Student: Which surface of the target, the bacterial small ribosomal subunit protein bS18, does this antibody Fv cover?

Tutor: It covers a helical stretch, the loop that follows it, and a loop from earlier in the chain. The structures and binding effects here are all model predictions, so experiments might show something different.

Student: Here is the target sequence: MATRKRIFPRQKVCRFCADKKLVIDYKEVRTLRNFVTERGKIIPRRIYGNCAKHQRKLTDAIKKARQIALLPYSGATQY

And here is the starting design, numbered sequentially along each chain: VH: EVQLQESGPSLVKPSQTLSLTCSVTGDSITKGVYSWIRKFPGNKLEYMGYILFNGKIKYHPSLKSRISITRDTSKNQYYLQLNSVTTEDTATYYCASVLQFVWGAGTTVTVSS VL: DIVLTQSPATLSVTPGDSVSLSCRASQSVVDNLHWYQQKSHESPRLLIKYADELASGIPSRFSGSGSGTDFTLSINSVETEDFGMYFCQQNFGGKSTFGGGTKLEIK

Computed backbone of the complex, before any changes:
């Protein structure tokens, strides 16, 4: 099953601002996977409406997860 | 601020096992990713392997048959064992926090009869 | 393994000069390329992470650029404390490698 659902496709409100319990963490791969394409490209913030602060934290967490092989790189050979 | 310090013998005889300890302060090793790196004479650096926050270990393929990385979470320490050493294993050994980009001071190990 | 080739091997300059150090990867590492400085008898110090992000506490005369395979560390107006070894590191899929280093020395 290759379906990747858009979280809140009709909302343009930063979900991390709205839900303080939702944590941005490089170890939370299932959360991070929602913000990358199947090929590993980071999804632009305008798609989900993330605020600039949370988008920076999200990008940083994704970079860390890529570094230790929890997420793929954009365009990289899959292992 | 995470700090790392290597300890262990400075001289090891060929065919023996090199054993080093990294003591970590300022962060829990169960919340990060920690590695061993060595620098050979001539300034060549080699990444040896790492241990993840959940205890999963990854080794450099060239060392896989002789290397062991373990940890003791109650002491906040992790360890390197390198079996069957030769003079070519003479190097300065560093422990490091992968995601914080912080290195220990390093410890020089000479393999010599 | 991804090979990182640093050039030049040695760079002789006077304080006040501006310099650029090169790191070329054998295949794309996207932006997962980091720069370190190592002075004699010291541990490596992070200068730049992820190609262009200045590390905390590093003077703004240091900057990084590049993506994919070609990366540059720039030092604007070299100071006497900047002499030493510089090396790049990549972390691709957990298989990190290092460049051979560039020695920055006084002319």
């Amino acid at each position: 099953m290759a379906t990747r659902k858009r979280i809140f496709p009709r909302q343009k409100v930063c979900r991390f601002c709205a839900d303080k319990k939702l944590v941005i963490d490089y170890k939370e791969v299932r959360t991070l996977r929602n913000f990358v394409t199947e090929r590993g490209k980071i999804i632009p913030r305008r798609i989900y409406g993330n605020c600039a602060k949370h988008q920076r934290k999200l990008t940083d967490a994704i970079k860390k997860a890529r570094q230790i092989a929890l997420l793929p790189y954009s365009g990289a050979t899959q292992y | 601020e995470v700090q790392l310090q290597e300890s262990g013998p400075s001289l090891v005889k060929p065919s023996q096992t090199l054993s080093l300890t990294c003591s970590v302060t300022g962060d829990s090793i169960t919340k990060g990713v920690y590695s061993w790196i060595r620098k050979f004479p001539g300034n060549k650096l080699e990444y040896m392997g790492y241990i993840l926050f959940n205890g999963k270990i990854k080794y450099h393929p060239s060392l896989k048959s002789r290397i062991s990385i373990t940890r003791d979470t109650s002491k906040n320490q992790y360890y390197l064992q390198l079996n069957s050493v030769t003079t070519e294993d003479t190097a300065t050994y560093y422990c490091a926090s992968v995601l914080q980009f912080v290195w220990g001071a390093g410890t020089t190990v000479t393999v010599s009869s | 393994d991804i090979v990182l080739t640093q050039s030049p091997a040695t760079l002789s300059v006077t304080p006040g000069d501006s310099v650029s150090l090169s790191c070329r990867a054998s295949q794309s590492v996207v932006d997962n390329l980091h720069w370190y400085q190592q002075k004699s008898h010291e541990s490596p110090r992070l200068l730049i992470k992820y190609a262009d992000e200045l590390a905390s506490g590093i003077p703004s005369r240091f900057s990084g650029s590049g993506s994919g395979t070609d990366f540059t560390l720039s030092i604007n107006s070299v100071e006497t404390e900047d002499f030493g070894m510089y090396f790049c590191q990549q972390n691709f899929g957990g298989k990190s490698t290092f460049g051979g280093g560039t020695k920055l020395e006084i002319k």

What happens with heavy-chain Val33Ile?

Tutor: Predicted binding is reduced. Val33, in CDR-H1, rests against target Ile68, and with isoleucine the complex cannot be placed reliably. The extra carbon may crowd a snug spot, so valine stays.

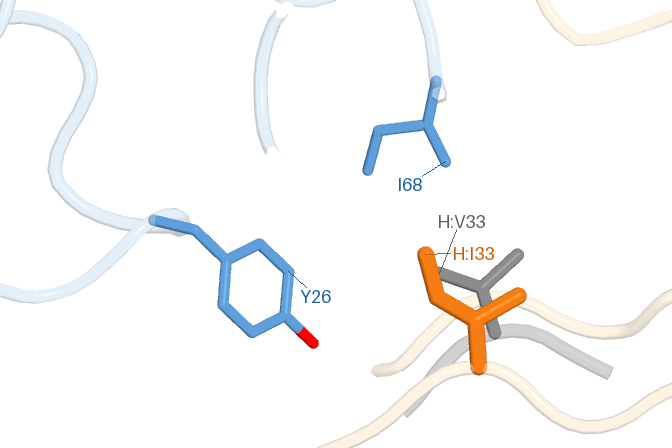
Heavy-chain Val33Ile near target Tyr26 and Ile68, with the old side chain gray, the new one orange and target residues blue. In every panel, a dashed line is a polar contact in that particular model; the discussion ignores those that don't recur across predictions.

Student: And light-chain Phe92Arg?

Tutor: Predicted binding is essentially unchanged. Both residues pack against target Tyr73 from CDR-L3. Arginine's long stem and flat tip can probably stand in for the ring, but without a gain the mutation is not kept.

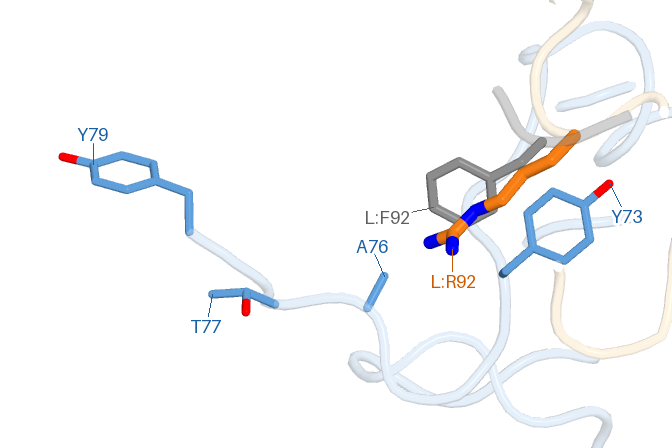
Light-chain Phe92Arg with target Tyr73, Ala76, Thr77 and Tyr79.

Student: What about heavy-chain Phe53Lys?

Tutor: It is predicted to bind much worse. Phe53, in CDR-H2, lies against target Tyr26, Lys27 and Leu70. The lysine variant has no dependable pose, but losing the ring and bringing a positive charge near target Lys27 are both plausible costs.

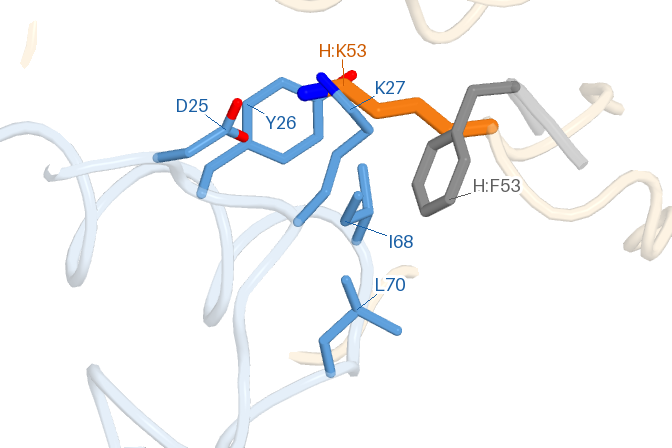
Heavy-chain Phe53Lys laid onto the earlier design's pose, with target Asp25, Tyr26, Lys27, Ile68 and Leu70.

Student: How does light-chain Asp31Glu fare?

Tutor: The predicted effect is negative. Asp31, in CDR-L1, forms a salt bridge with target Lys63. Glutamate keeps the charge, yet the binding mode becomes uncertain, which suggests that side-chain length matters too.

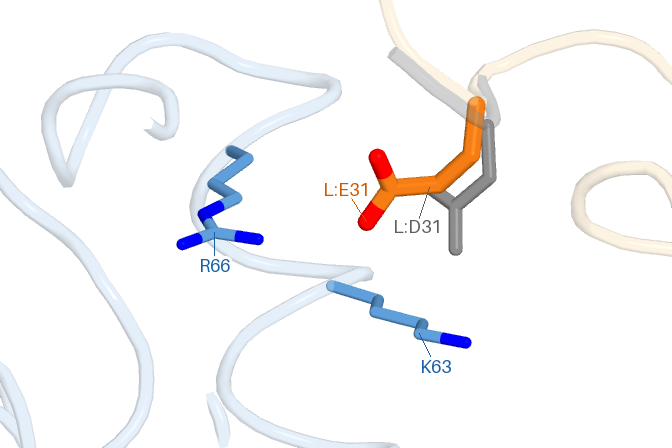
Light-chain Asp31Glu beside target Lys63 and Arg66.

Student: What if heavy-chain Lys31Trp, Gly32Phe and Leu99Gln come together?

Tutor: Predicted binding is greatly reduced. In the starting design, the Lys31 backbone hydrogen-bonds to target Tyr26, Gly32 grazes that tyrosine, and Leu99 in CDR-H3 packs against target Tyr26 and Lys64. No clear pose emerges for the variant. The new rings may crowd the site, or glutamine may weaken the hydrophobic packing, but the effects cannot be separated.

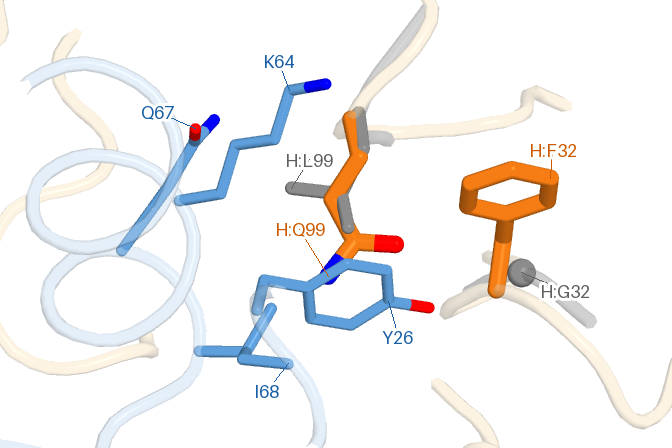
Heavy-chain Leu99Gln and Gly32Phe laid onto the earlier design's pose, with target Tyr26, Lys64, Gln67 and Ile68.

Student: And heavy-chain Tyr50Asp and Phe101Trp with light-chain Tyr50Asp?

Tutor: This variant is predicted to bind far worse. Heavy-chain Tyr50 hydrogen-bonds to the backbone of target Ile68, and heavy-chain Phe101 just brushes target Gln67. Light-chain Tyr50, in CDR-L2, packs on target Lys63 and hydrogen-bonds to Gln67. Aspartate probably lacks the reach and surface of either tyrosine, though the pose is too uncertain to blame any one mutation.

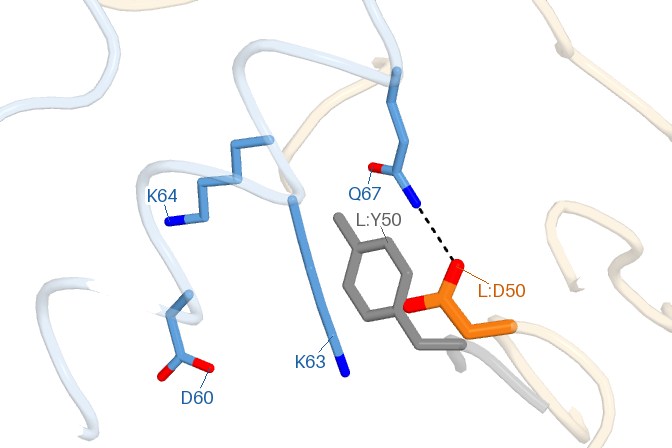
Light-chain Tyr50Asp with target Asp60, Lys63, Lys64 and Gln67.

Student: What do light-chain Asn32Phe, Phe92Leu and Gly93Asn do?

Tutor: Predicted binding is improved, making this the best design so far, and all three carry forward. Asn32 hydrogen-bonds to and packs on target Tyr73, whereas Phe32 lies against target Lys63, Arg66 and Gln67, whose long stems can suit an aromatic ring. Leu92 maintains the packing on target Tyr73.

Gly93 only skims the target, but Asn93 makes a backbone-to-backbone hydrogen bond with target Arg66, packs on Pro72 and bonds to the Tyr73 backbone. Light-chain Asn91 also gains a hydrogen bond to target Gln67. The credit belongs to the mutations as a group.

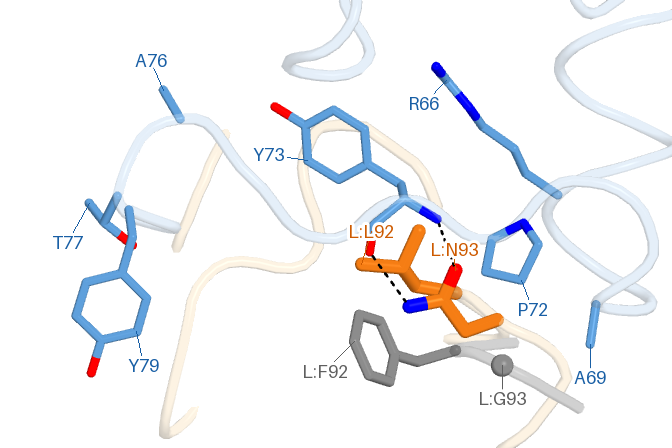
Light-chain Gly93Asn and Phe92Leu with target Arg66, Ala69, Pro72, Tyr73, Ala76, Thr77 and Tyr79.

Student: From there, what about heavy-chain Phe53Lys and Leu99Arg with light-chain Tyr50Arg?

Tutor: The predicted effect is strongly negative. The replaced residues pack against a surface that includes target Lys27, Lys63 and Lys64, and the variant finds no convincing pose. Charge repulsion is a reasonable guess. Heavy-chain Phe53Lys is already very costly alone, so this says little about either arginine.

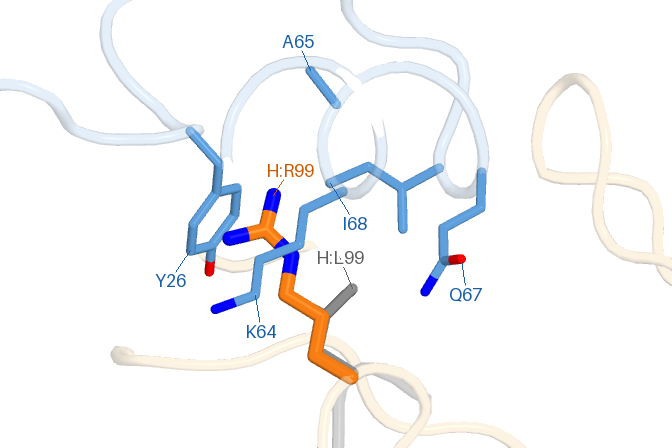
Heavy-chain Leu99Arg laid onto the earlier design's pose, with target Tyr26, Lys64, Ala65, Gln67 and Ile68.

Student: And heavy-chain Phe53Asp?

Tutor: It is predicted to bind worse. Aspartate hydrogen-bonds to target Tyr26 and both touches and forms a salt bridge with Lys27. However, the ring's packing on target Tyr26 and Leu70 goes, as does the backbone bond from heavy-chain Lys31 to Tyr26. Complementary charge apparently cannot replace that hydrophobic cover, so phenylalanine stays.

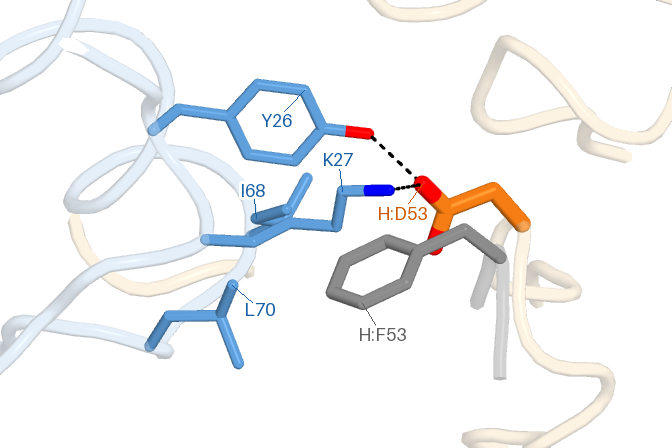
Heavy-chain Phe53Asp with target Tyr26, Lys27, Ile68 and Leu70.

Student: How about heavy-chain Gly32Val, Leu52Gln and Phe53Tyr?

Tutor: Predicted binding is sharply reduced. Gly32 sits at the edge of target Tyr26, Leu52 packs on target Ile68, and Phe53 covers the patch just described. The variant's placement is unresolved. Added bulk at the glycine or polar groups on a greasy surface could be responsible, so tyrosine cannot be judged separately.

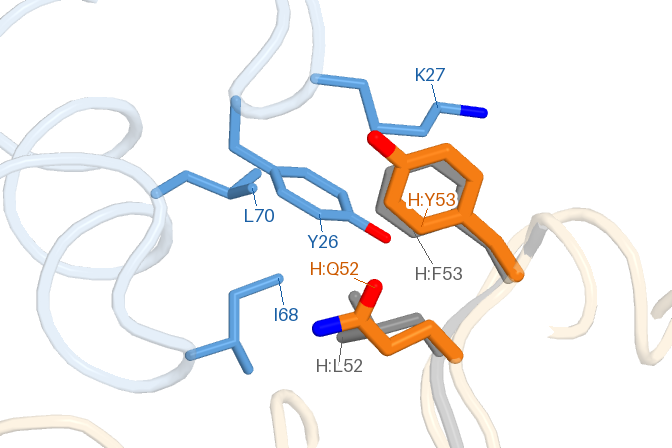
Heavy-chain Phe53Tyr and Leu52Gln with target Tyr26, Lys27, Ile68 and Leu70.

Student: What does light-chain Leu92Asp do?

Tutor: The predicted effect is negative. Aspartate still touches target Tyr73 and adds a hydrogen bond to it. But light-chain Asn93 loses its backbone bond to target Arg66 and its packing on Pro72, and heavy-chain Leu99 loses contact with target Gln67. Phenylalanine, arginine and leucine all offer more carbon surface, which may help seat this loop.

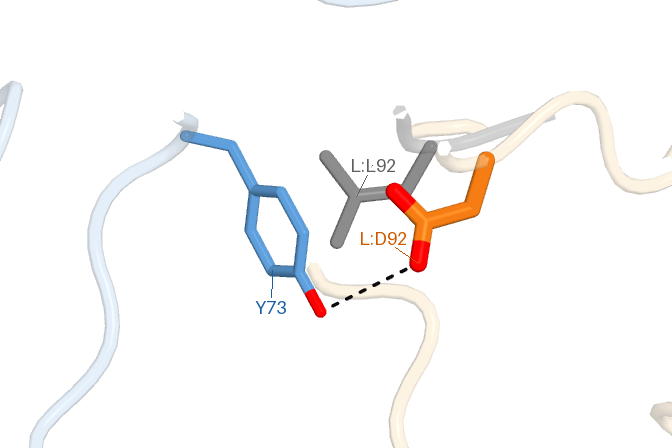
Light-chain Leu92Asp beside target Tyr73.

Student: And heavy-chain Leu99Trp with light-chain His34Thr and Gly94Thr?

Tutor: That combination is predicted to bind much worse. All three original residues meet target Gln67: Leu99 packs against it as well as target Tyr26 and Lys64, His34 touches it lightly, and Gly94 bonds to it backbone to backbone. Crowding is possible, but with no trustworthy pose the cause remains open.

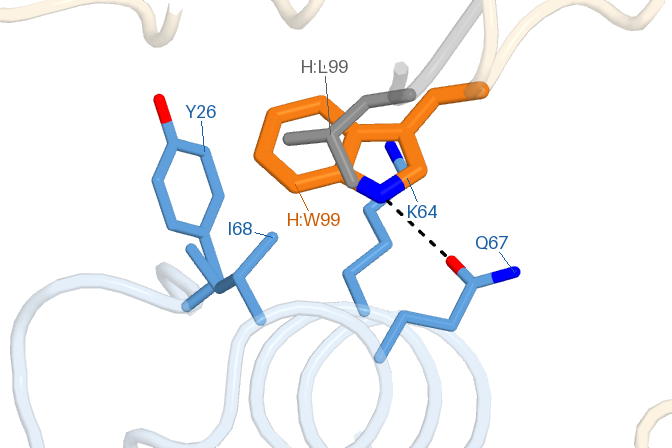
Heavy-chain Leu99Trp with target Tyr26, Lys64, Gln67 and Ile68.

Student: What about heavy-chain Phe101Tyr?

Tutor: Predicted binding is improved. Phenylalanine hardly reaches target Gln67, whereas tyrosine hydrogen-bonds to it, and light-chain His34 gains a bond to the same glutamine. The added hydroxyl seems to supply a polar partner while preserving the ring. This mutation joins the best design so far.

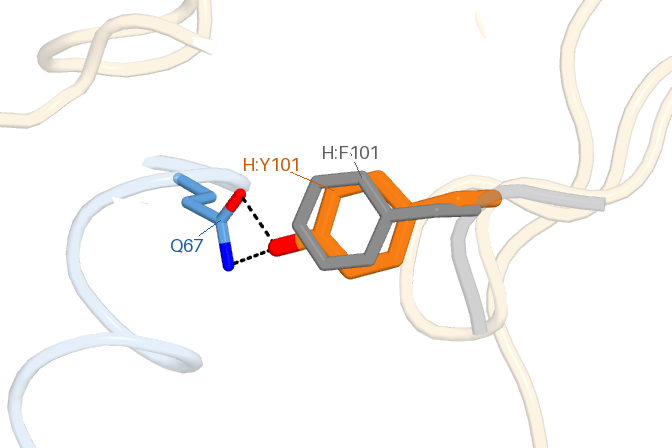
Heavy-chain Phe101Tyr beside target Gln67.

Student: And heavy-chain Tyr50Leu with light-chain Tyr50Phe and Asn91His?

Tutor: The predicted effect is about neutral. Heavy-chain Leu50 loses the bond to the target Ile68 backbone and most of the contact. Light-chain Phe50 keeps packing on target Lys63 and Gln67 but gives up its hydrogen bond. Light-chain His91 still packs on target Gln67 and now bonds to its backbone.

Meanwhile, heavy-chain Leu99 gains packing on target Ile68, and light-chain Leu92 on target Arg66 and Tyr73. Gains may offset losses, and none of these mutations is kept.

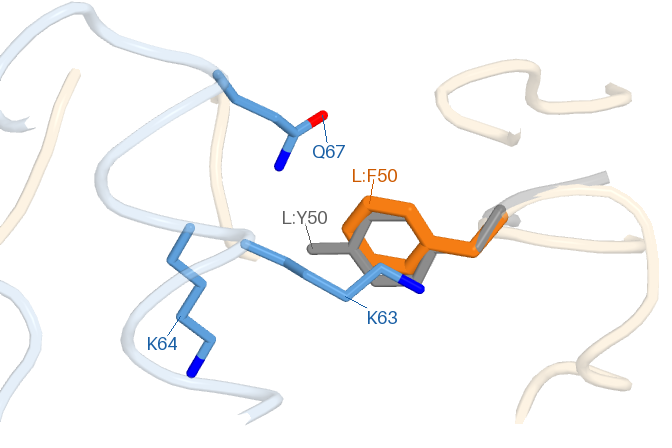
Light-chain Tyr50Phe with target Lys63, Lys64 and Gln67.

Student: What happens with heavy-chain Tyr34Phe and Gln100Lys plus light-chain Asn91Phe?

Tutor: It is predicted to bind better, and all three enter the best design so far. Neither heavy-chain position makes steady target contact, before or after. Light-chain Phe91 gives up asparagine's hydrogen bond to target Gln67 but still packs against it.

Heavy-chain Leu99 trades contact with target Gln67 for Ile68, light-chain Leu92 gains packing on target Arg66, and light-chain Asn93 adds a backbone bond to target Gln67. The ring may settle the interface, although the heavy-chain mutations could contribute indirectly.

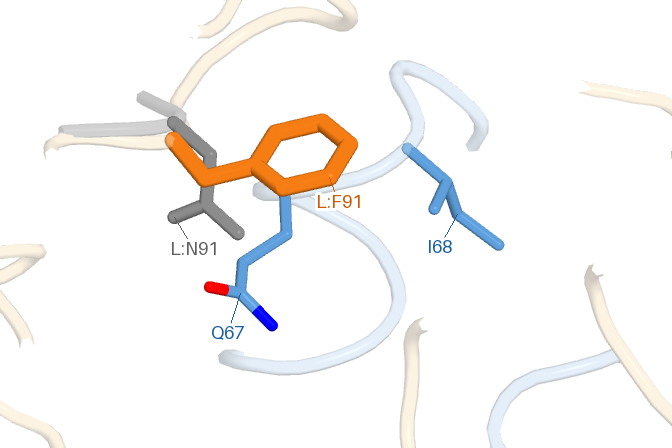
Light-chain Asn91Phe with target Gln67 and Ile68.

Student: And light-chain Gly94Asp?

Tutor: Predicted binding is reduced. The backbone bond to target Gln67 survives and aspartate adds packing on target Ile68 and Ala69, but light-chain Leu92 loses contact with target Arg66. Placing a charge against nonpolar residues may cost more than the packing returns, so glycine stays.

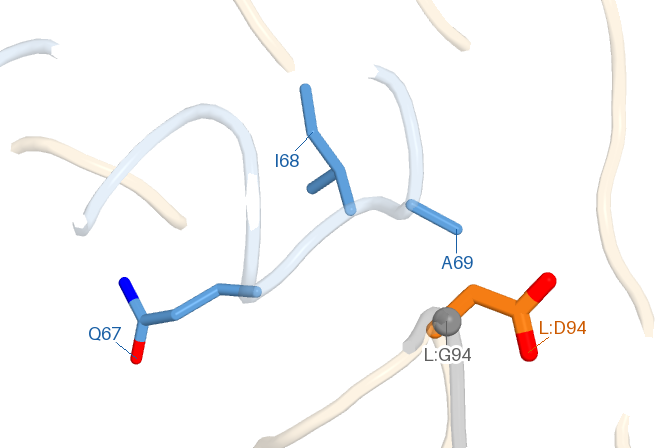
Light-chain Gly94Asp with target Gln67, Ile68 and Ala69.

Student: Which design is best overall?

Tutor: The one with heavy-chain Tyr34Phe, Gln100Lys and Phe101Tyr, and light-chain Asn32Phe, Asn91Phe, Phe92Leu and Gly93Asn. It is predicted to bind far better than the start, with moderate confidence in the modelled interface.

Its sequence is: VH: EVQLQESGPSLVKPSQTLSLTCSVTGDSITKGVFSWIRKFPGNKLEYMGYILFNGKIKYHPSLKSRISITRDTSKNQYYLQLNSVTTEDTATYYCASVLKYVWGAGTTVTVSS VL: DIVLTQSPATLSVTPGDSVSLSCRASQSVVDFLHWYQQKSHESPRLLIKYADELASGIPSRFSGSGSGTDFTLSINSVETEDFGMYFCQQFLNGKSTFGGGTKLEIK

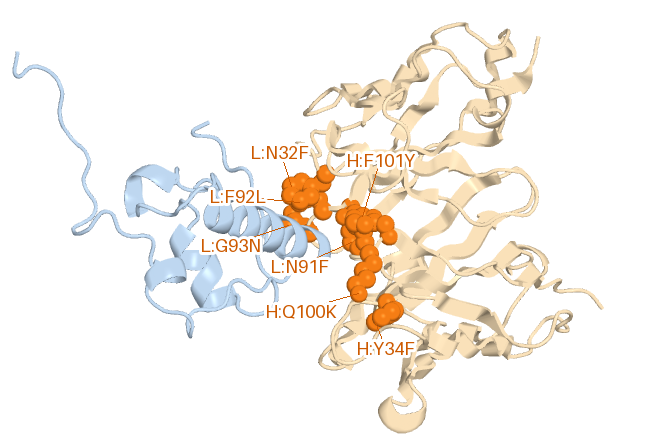
The whole final complex, with the target pale blue, the binder pale orange and side chains that differ from the start as orange spheres.

Student: So what does this target want from a binder?

Tutor: The predictions favor hydrophobic cover for target Tyr26, Ile68 and Leu70, supplied by heavy-chain Val33, Leu52, Phe53 and Leu99. Around target Gln67 they favor hydrogen-bonding partners, especially heavy-chain Tyr101, together with rings such as light-chain Phe32, Tyr50 and Phe91. Target Lys63 pairs with acidic light-chain Asp31 and Glu53. Along target Arg66 to Tyr73, the favored design has a sizeable side chain at light-chain 92, with Asn93 and Gly94 bonding to the target backbone.

They disfavor lengthening heavy-chain Val33 or light-chain Asp31, replacing heavy-chain Phe53 with lysine or aspartate, and putting aspartate at light-chain 92 or 94. Bulk at heavy-chain Gly32 and replacements for heavy-chain Leu99 are suspect too, though seen only in combinations. A new polar contact is favored where the surrounding packing survives.